# Editing a nanobody against Donghicola arsenate reductase

A glutamate juts from a loop near the end of the target, arsenate reductase from Donghicola, with an isoleucine beside it. A 123-residue nanobody is modelled against this patch and neighboring loops, strands and helices. All structures and binding effects here are computed predictions, not laboratory measurements.

Target: MNILVLCAGNDARSILLESILNDLSPQRMTAYSAGPAPAESVPPAVLSLLEAQDQATADLEPKSWDAFTGVDAVPVDMVISLCDLSAYKAPKWPAGTPRGVWLTPDPVTEEAPLDQVYEILLRRAKAFLKHSFEIMDEGEANAALKRIGKL

Starting binder: QVQLQESGGGLVQAGSSLRLACAATGSTSSINSVGWYRQAPGKQRGMVAIIYGDGLPLYADSVKGRFTISRDNAKNTVYLQMNSLKPEDTATYYCHARGQPIRGTPRNPGEYWGQGTQVTVSS

The predicted pose of the binder on its target:
């Protein structure tokens, strides 16, 4: 199952969740991250936190969500947004694609501690992996994503 | 490139068993997951069972306990053993495969469908 995690800059929260999901379920889930306004790089503090958690960081980079819209792009099975993206015009994801909004404190603009942001995302990722999203319809998946987003 | 060929469909009475096979040819070492999907007339295509690269299976609730998915890596073939068949299991069954995903790269690893095999269960 291919999961696209969105945040505006794709440099902190979405990078953390991409790494956590790929670490916890490497055969079942493949997470990617992107944003409408990608930063130039992932902050060293974000990479250092993930390395301290024994997670791979070599493939983590900010990228535009437009990279997921081409004919050769990875199929997007699910979209999870970690911040309010209503100011941006998102690509048209395939019909029936489940959507989740998991509002998460911003470690950059709100100075939320990275370790606390990591723990929120880890808790949500663990709850996510207990669900069998592969067998759900869009409505069931959306309802489950909404419940997980409250954790 | 991967090609998928389904076999083993047919007409059977309720309570019977069938074994579907999905034979893969081509770049089969690049396949991560193989699944069975079904579509009845007038209905949307629905997942039946998936087997992942680590051998972990997942089943739709409607078939759990009756159907078993398995993989024979030597033959590059995935099987769906369907026991205690019901008229509600009547559908076209499709094999689906996804290639091994590449972390960090938004490049399609490959997605493949068979042409389908008909299963008809009479009461």
């Amino acid at each position: 199952m291919n999961i696209l995690v969105l945040c505006a800059g794709n440099d902190a929260r979405s990078i953390l969740l991409e790494s956590i999901l790929n670490d916890l379920s490497p055969q079942r889930m493949t997470a990617y991250s992107a944003g409408p306004a990608p930063a130039e790089s992932v902050p060293p503090a974000v990479l250092s936190l993930l390395e301290a958690q024994d997670q791979a960081t070599a493939d983590l980079e900010p990228k535009s969500w437009d990279a997921f819209t081409g004919v050769d792009a990875v199929p997007v099975d699910m979209v999870i947004s970690l911040c309010d993206l209503s100011a941006y015009k998102a690509p048209k994801w395939p019909a029936g694609t489940p959507r989740g909004v998991w509002l998460t404190p911003d470690p950059v603009t709100e100075e939320a501690p990275l370790d606390q942001v990591y723990e929120i995302l880890l808790r949500r990722a663990k709850a996510f992996l207990k669900h069998s999203f592969e067998i759900m319809d869009e409505g069931e998946a959306n309802a489950a994503l909404k419940r997980i987003g409250k954790l | 490139q991967v090609q998928l060929q389904e076999s083993g469909g047919g007409l059977v009475q309720a309570g019977s068993s069938l074994r579907l096979a999905c034979a893969a040819t081509g770049s089969t070492s690049s396949i991560n997951s193989v699944g069975w999907y079904r579509q009845a007339p007038g209905k949307q295509r629905g997942m039946v069972a998936i087997i992942y690269g680590d051998g972990l299976p997942l089943y739709a609730d409607s078939v759990k306990g009756r159907f078993t998915i398995s993989r024979d890596n030597a033959k590059n073939t995935v099987y769906l053993q369907m026991n205690s068949l019901k008229p509600e299991d009547t559908a076209t069954y499709y094999c689906h495969a996804r290639g091994q995903p590449i972390r960090g790269t938004p490049r399609n690893p490959g997605e493949y469908w068979g042409q389908g095999t008909q299963v008809t269960v009479s009461s």

Numbering is sequential along each chain, not by an antibody scheme. The binder's CDR2 faces the target's Gln27, Arg28 and Glu134, while CDR3 runs past Asn22, Thr30 and the stretch from Ala67 to Asp77. Edits always refer to the binder, and the starting design is the initial running best.

## Y59F/G104L

What happens when CDR2 loses a hydroxyl and CDR3 gains a leucine? Predicted affinity falls. Phe59, like the tyrosine, only grazes the target's Ile135. Leu104 rests against the target's Asp59, but the binder's Arg103 loses its hydrogen bond to Asn22. The added bulk may displace the loop.

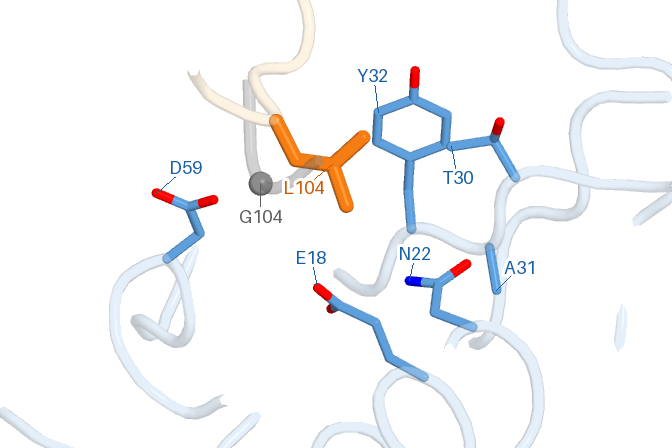
G104L near the target's Asn22, Tyr32 and Asp59, with the old side chain gray, the new one orange and target residues blue. These views use one predicted model apiece and draw its polar contacts as dashes; some don't hold up in repeat predictions, and the text doesn't count them.

## R98L

How does leucine compare with this CDR3 arginine? It is a far poorer predicted binder. Arg98 forms a salt bridge with the target's Asp77, which leucine cannot do, and the design has no reliable pose.

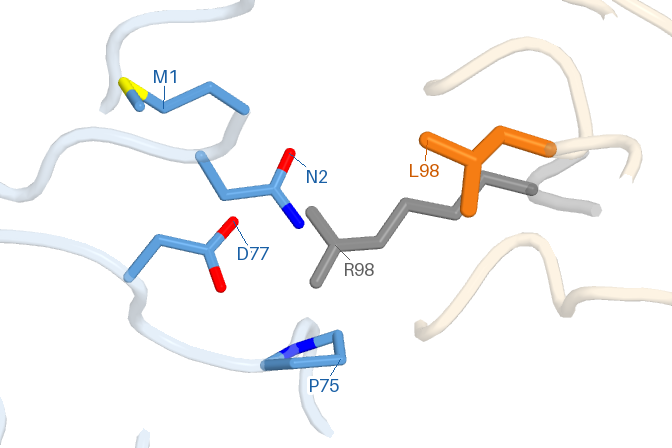
R98L beside the target's Pro75 and Asp77.

## Y52F/L58I

What do two conservative CDR2 edits do? The design underperforms in silico. Tyr52 lies against the target's Arg28 and hydrogen-bonds to Glu134, while Leu58 covers Glu134 and Ile135. The new pose is uncertain, so the missing hydroxyl is only a suspect.

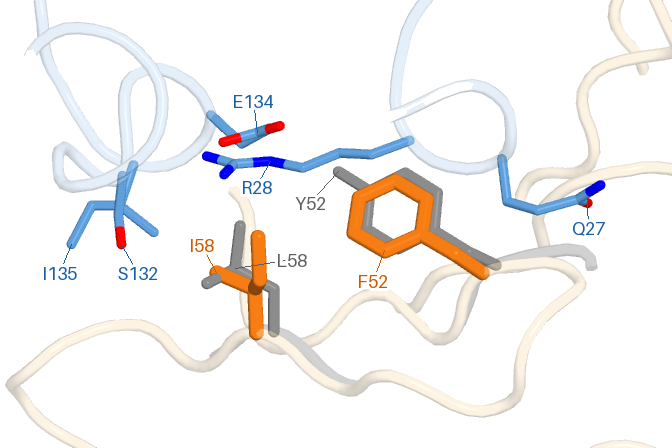
Y52F/L58I near the target's Arg28, Glu134 and Ile135.

## N32S/Y52S/G53S

How do three serines across CDR1 and CDR2 fare? They are computed to be unfavorable. The edits remove Asn32, which bonds to the target's Gln27 backbone, and the Tyr52 ring, and enlarge Gly53 beside Gln27. With no dependable pose, their effects cannot be separated.

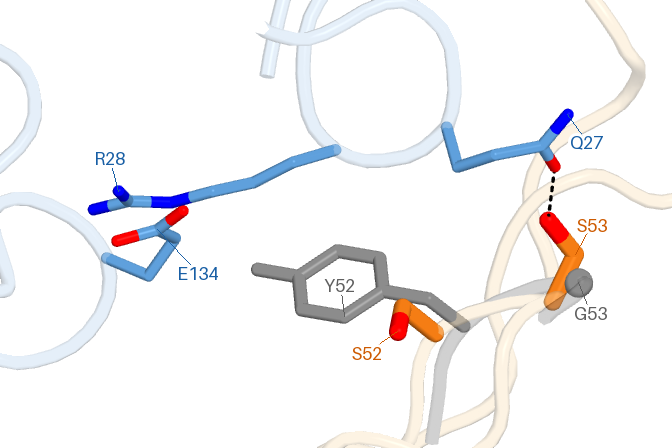
Y52S/G53S near the target's Gln27, Arg28 and Glu134.

## R103Q

What follows when glutamine replaces this CDR3 arginine? Predicted affinity falls sharply. Arg103 leans on the target's Asn22 and hydrogen-bonds to its backbone. The variant cannot be placed confidently; shorter, neutral glutamine probably lacks the necessary reach or charge.

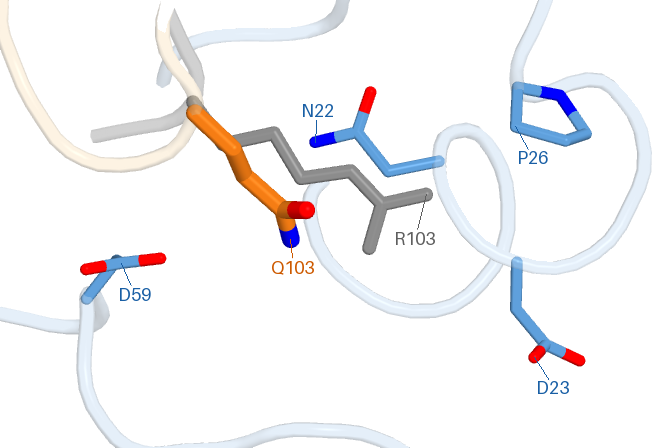
R103Q laid onto the earlier pose, near the target's Asn22 and Asp59.

## L58F

What does an aromatic ring do at this CDR2 position? The design is a far better predicted binder and becomes the running best. Leucine touches the target's Glu134 and Ile135, whereas phenylalanine spans Arg28, Ser132 and Glu134, its flat face plausibly covering more surface. The binder's Tyr52 also settles against Glu134, and the Thr105 backbone bonds to the target's Tyr32.

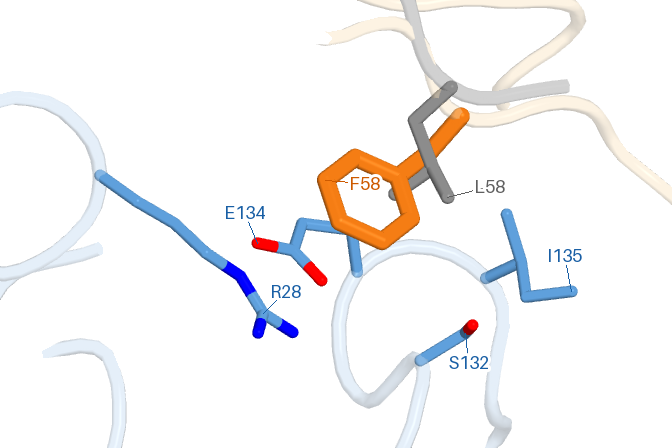
L58F among the target's Arg28, Ser132, Glu134 and Ile135.

## L56K/P101G/P106S

What comes of adding a CDR2 lysine and removing two CDR3 prolines? The combination is computed to be unfavorable. Lys56 puts a positive charge near the target's Arg28, where leucine packs, and may be repelled. Gly101 gives up proline's snug contact with Thr30. Ser106 and Gln100 gain hydrogen bonds to the target's Ala67 and Pro26 backbones, but the binder's Ile102 and Thr105 lose theirs to Tyr32.

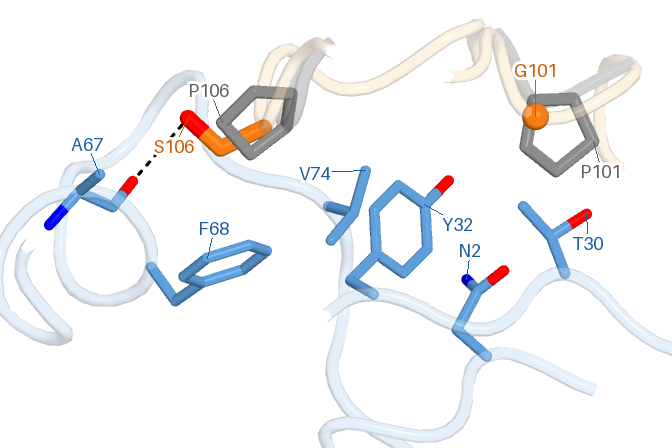
P106S/P101G near the target's Thr30, Tyr32, Ala67 and Phe68.

## Q100R/T105L

How does CDR3 respond to an arginine and a leucine? Predicted affinity rises, and both edits are carried forward. Gln100 merely brushes the target's Pro26, while the longer Arg100 hydrogen-bonds to Gln27. Leu105 keeps threonine's backbone bond to Tyr32, and the binder's Asn108 now nestles against Asp72. Neither edit can be credited alone.

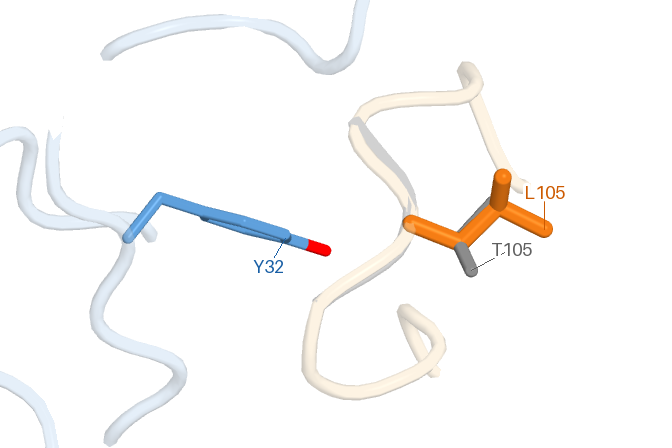
T105L beside the target's Tyr32.

## S33P/G53S/P101G

What about one edit in each CDR? This design outperforms in silico and becomes the running best. Pro33, like serine, makes no lasting contact. Ser53 offers the target's Gln27 a hydrogen bond that glycine cannot. Gly101 trades packing on Thr30 for a bond through its backbone, possibly using the amide hydrogen that proline lacks.

The binder's Asn108 gains a bond to the Val71 backbone, although Met47 leaves Glu134, Phe58 leaves Arg28, and Leu105 releases Tyr32. G53S and P101G each appeared in poorer predicted binders, so accompanying edits matter.

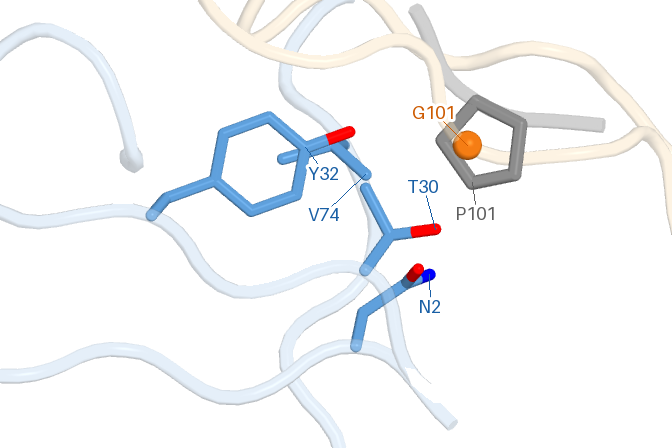
P101G near the target's Thr30 and Tyr32.

## G101Y/I102M/R103Q

What happens when three consecutive CDR3 residues change? The design underperforms badly in silico. Tyr101 lies on the target's Thr30 and Tyr32, but backbone bonds from positions 101 and 102 to those residues disappear. Gln103 loses the bond to Asn22, consistent with R103Q alone.

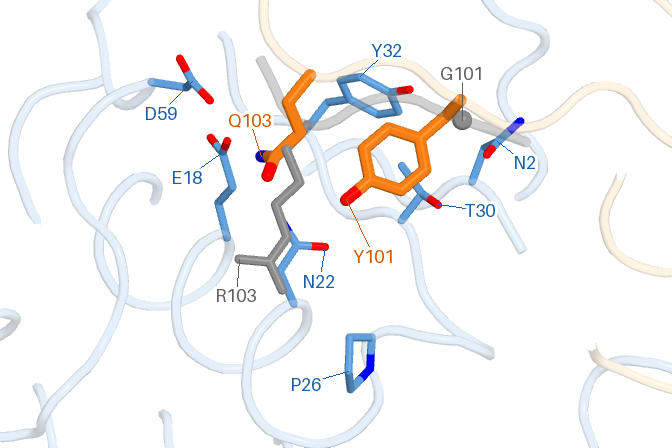
R103Q/G101Y near the target's Asn22, Thr30, Tyr32 and Asp59.

## R100N/G101V/N108L

How does a less polar CDR3 fare? Predicted affinity falls steeply. Asn100 no longer reaches the target's Gln27, and Val101 touches Val74 instead of bonding to Thr30. Leu108 abandons asparagine's bonds to Val71 and Asp72. Bonds to Tyr32 and Asn22 also go, suggesting that the whole loop shifts.

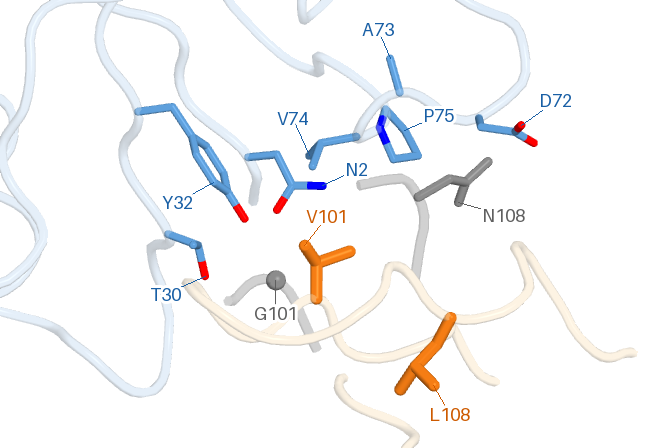
G101V/N108L near the target's Thr30, Asp72 and Val74.

## F58L

What does restoring leucine in CDR2 do now? The design is a poorer predicted binder. Leu58 keeps the target's Glu134 but loses Ser132, supporting the idea that the ring's broader coverage matters.

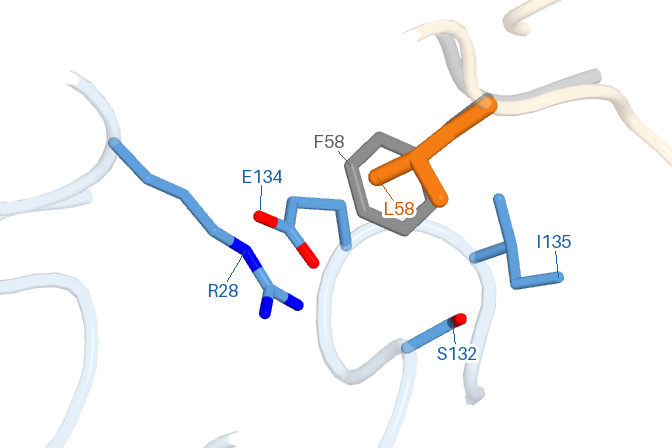
F58L beside the target's Ser132 and Glu134.

## Y59R/I102W/G104A

What results from a CDR2 arginine and two larger CDR3 residues? They are computed to be strongly unfavorable. Arg59 remains marginal at the target's Ile135, and Trp102 loses isoleucine's backbone bond to Tyr32. Ala104 presses on the target's Asp59, while bonds to Thr30 and Asn22 vanish. The Asn22 loss echoes the G104L design, hinting at little room here.

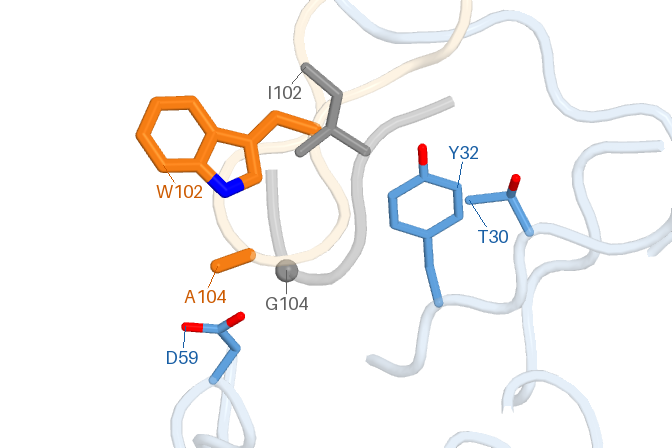
G104A/I102W near the target's Thr30, Tyr32 and Asp59.

## Y52M

How does methionine compare with this CDR2 tyrosine? It is a much poorer predicted binder. Met52 still touches the target's Glu134 but loses the hydrogen bond and the Arg28 contact. The binder's Ile50 and Met47 also slip off Glu134 and Ile135, respectively. Hydrophobic bulk alone seems insufficient.

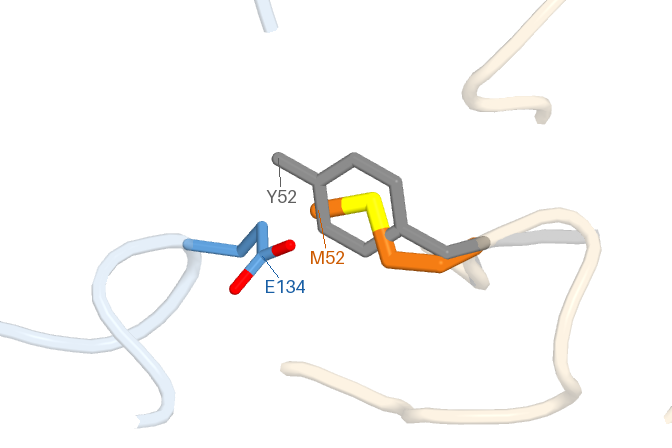
Y52M beside the target's Glu134, with the old binder laid onto the new pose.

## I50L/Y52W/F58K

What happens when three CDR2 side chains are reshaped? Predicted affinity falls. Leu50 loses the target's Glu134, and Lys58 only skims it. Trp52 contacts Met1 and Glu134 without tyrosine's hydrogen bond. The binder's Asp54 comes near the like-charged Glu134, while Asn32 and Ser53 release Gln27, suggesting a shifted fit.

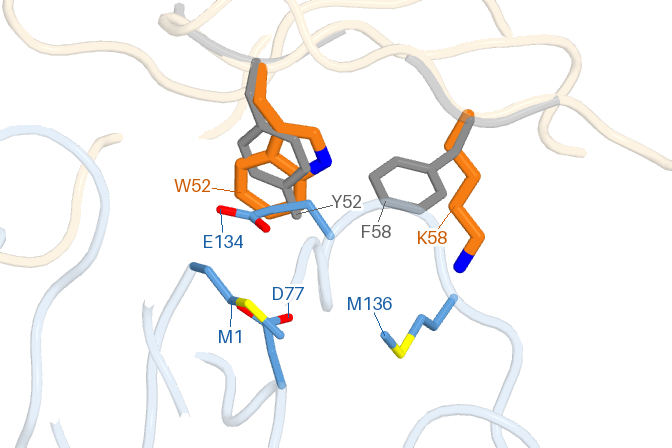
Y52W/F58K near the target's Met1, Glu134 and Met136, with the old binder laid onto the new pose.

## Y52K

What does a positive charge do at this CDR2 position? The design underperforms severely in silico, with no trustworthy pose. Lysine could in principle pair with the target's Glu134, but it lacks the ring that lies against Arg28 and may repel that arginine.

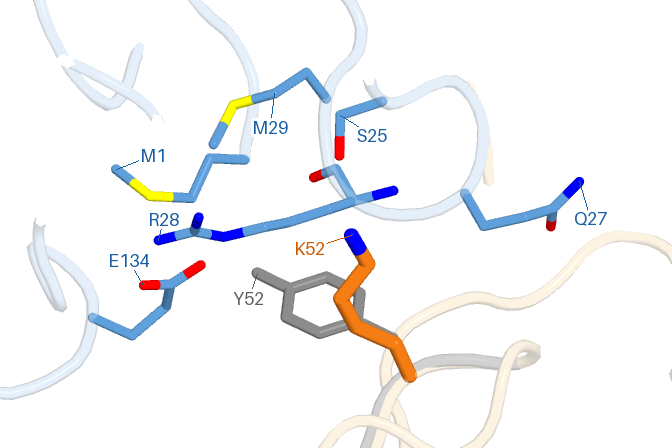
Y52K laid onto the earlier pose, near the target's Arg28 and Glu134.

## S33P/G53S/L58F/Q100R/P101G/T105L together

These retained edits give the overall best design, a far better predicted binder than the start, with a confidently modelled interface.

Final binder: QVQLQESGGGLVQAGSSLRLACAATGSTSSINPVGWYRQAPGKQRGMVAIIYSDGLPFYADSVKGRFTISRDNAKNTVYLQMNSLKPEDTATYYCHARGRGIRGLPRNPGEYWGQGTQVTVSS

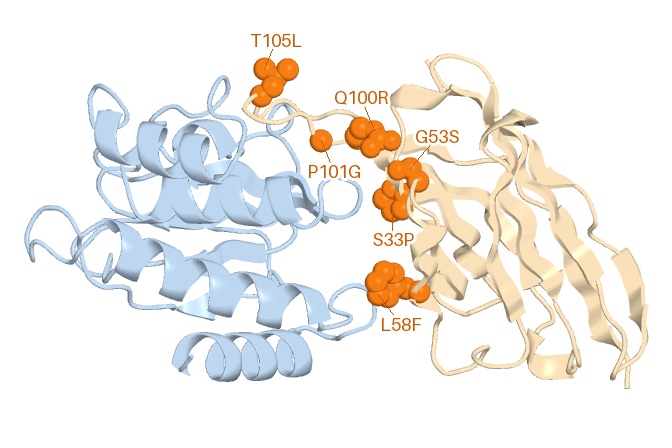
The final complex, with the target pale blue, the binder pale orange and changed side chains as orange spheres.

## What this target wants

In CDR2, the predictions favor tyrosine at 52, with its ring on the target's Arg28 and its hydroxyl at Glu134, and phenylalanine at 58, covering Ser132 and Glu134. In CDR3, they favor arginines at 98 and 103, for Asp77 and Asn22. Single edits support all four choices.

Evidence from combined edits favors Asn32, Ser53 and Arg100 as polar partners for the target's Gln27, Gly101 and Ile102 for backbone bonds to Thr30 and Tyr32, and Asn108 for the Val71–Asp72 loop.

The predictions discourage replacing Tyr52 or the arginines at 98 and 103 and, more tentatively, placing lysine near the target's Arg28 or enlarging the binder's Gly101 and Gly104, where added packing accompanies lost hydrogen bonds.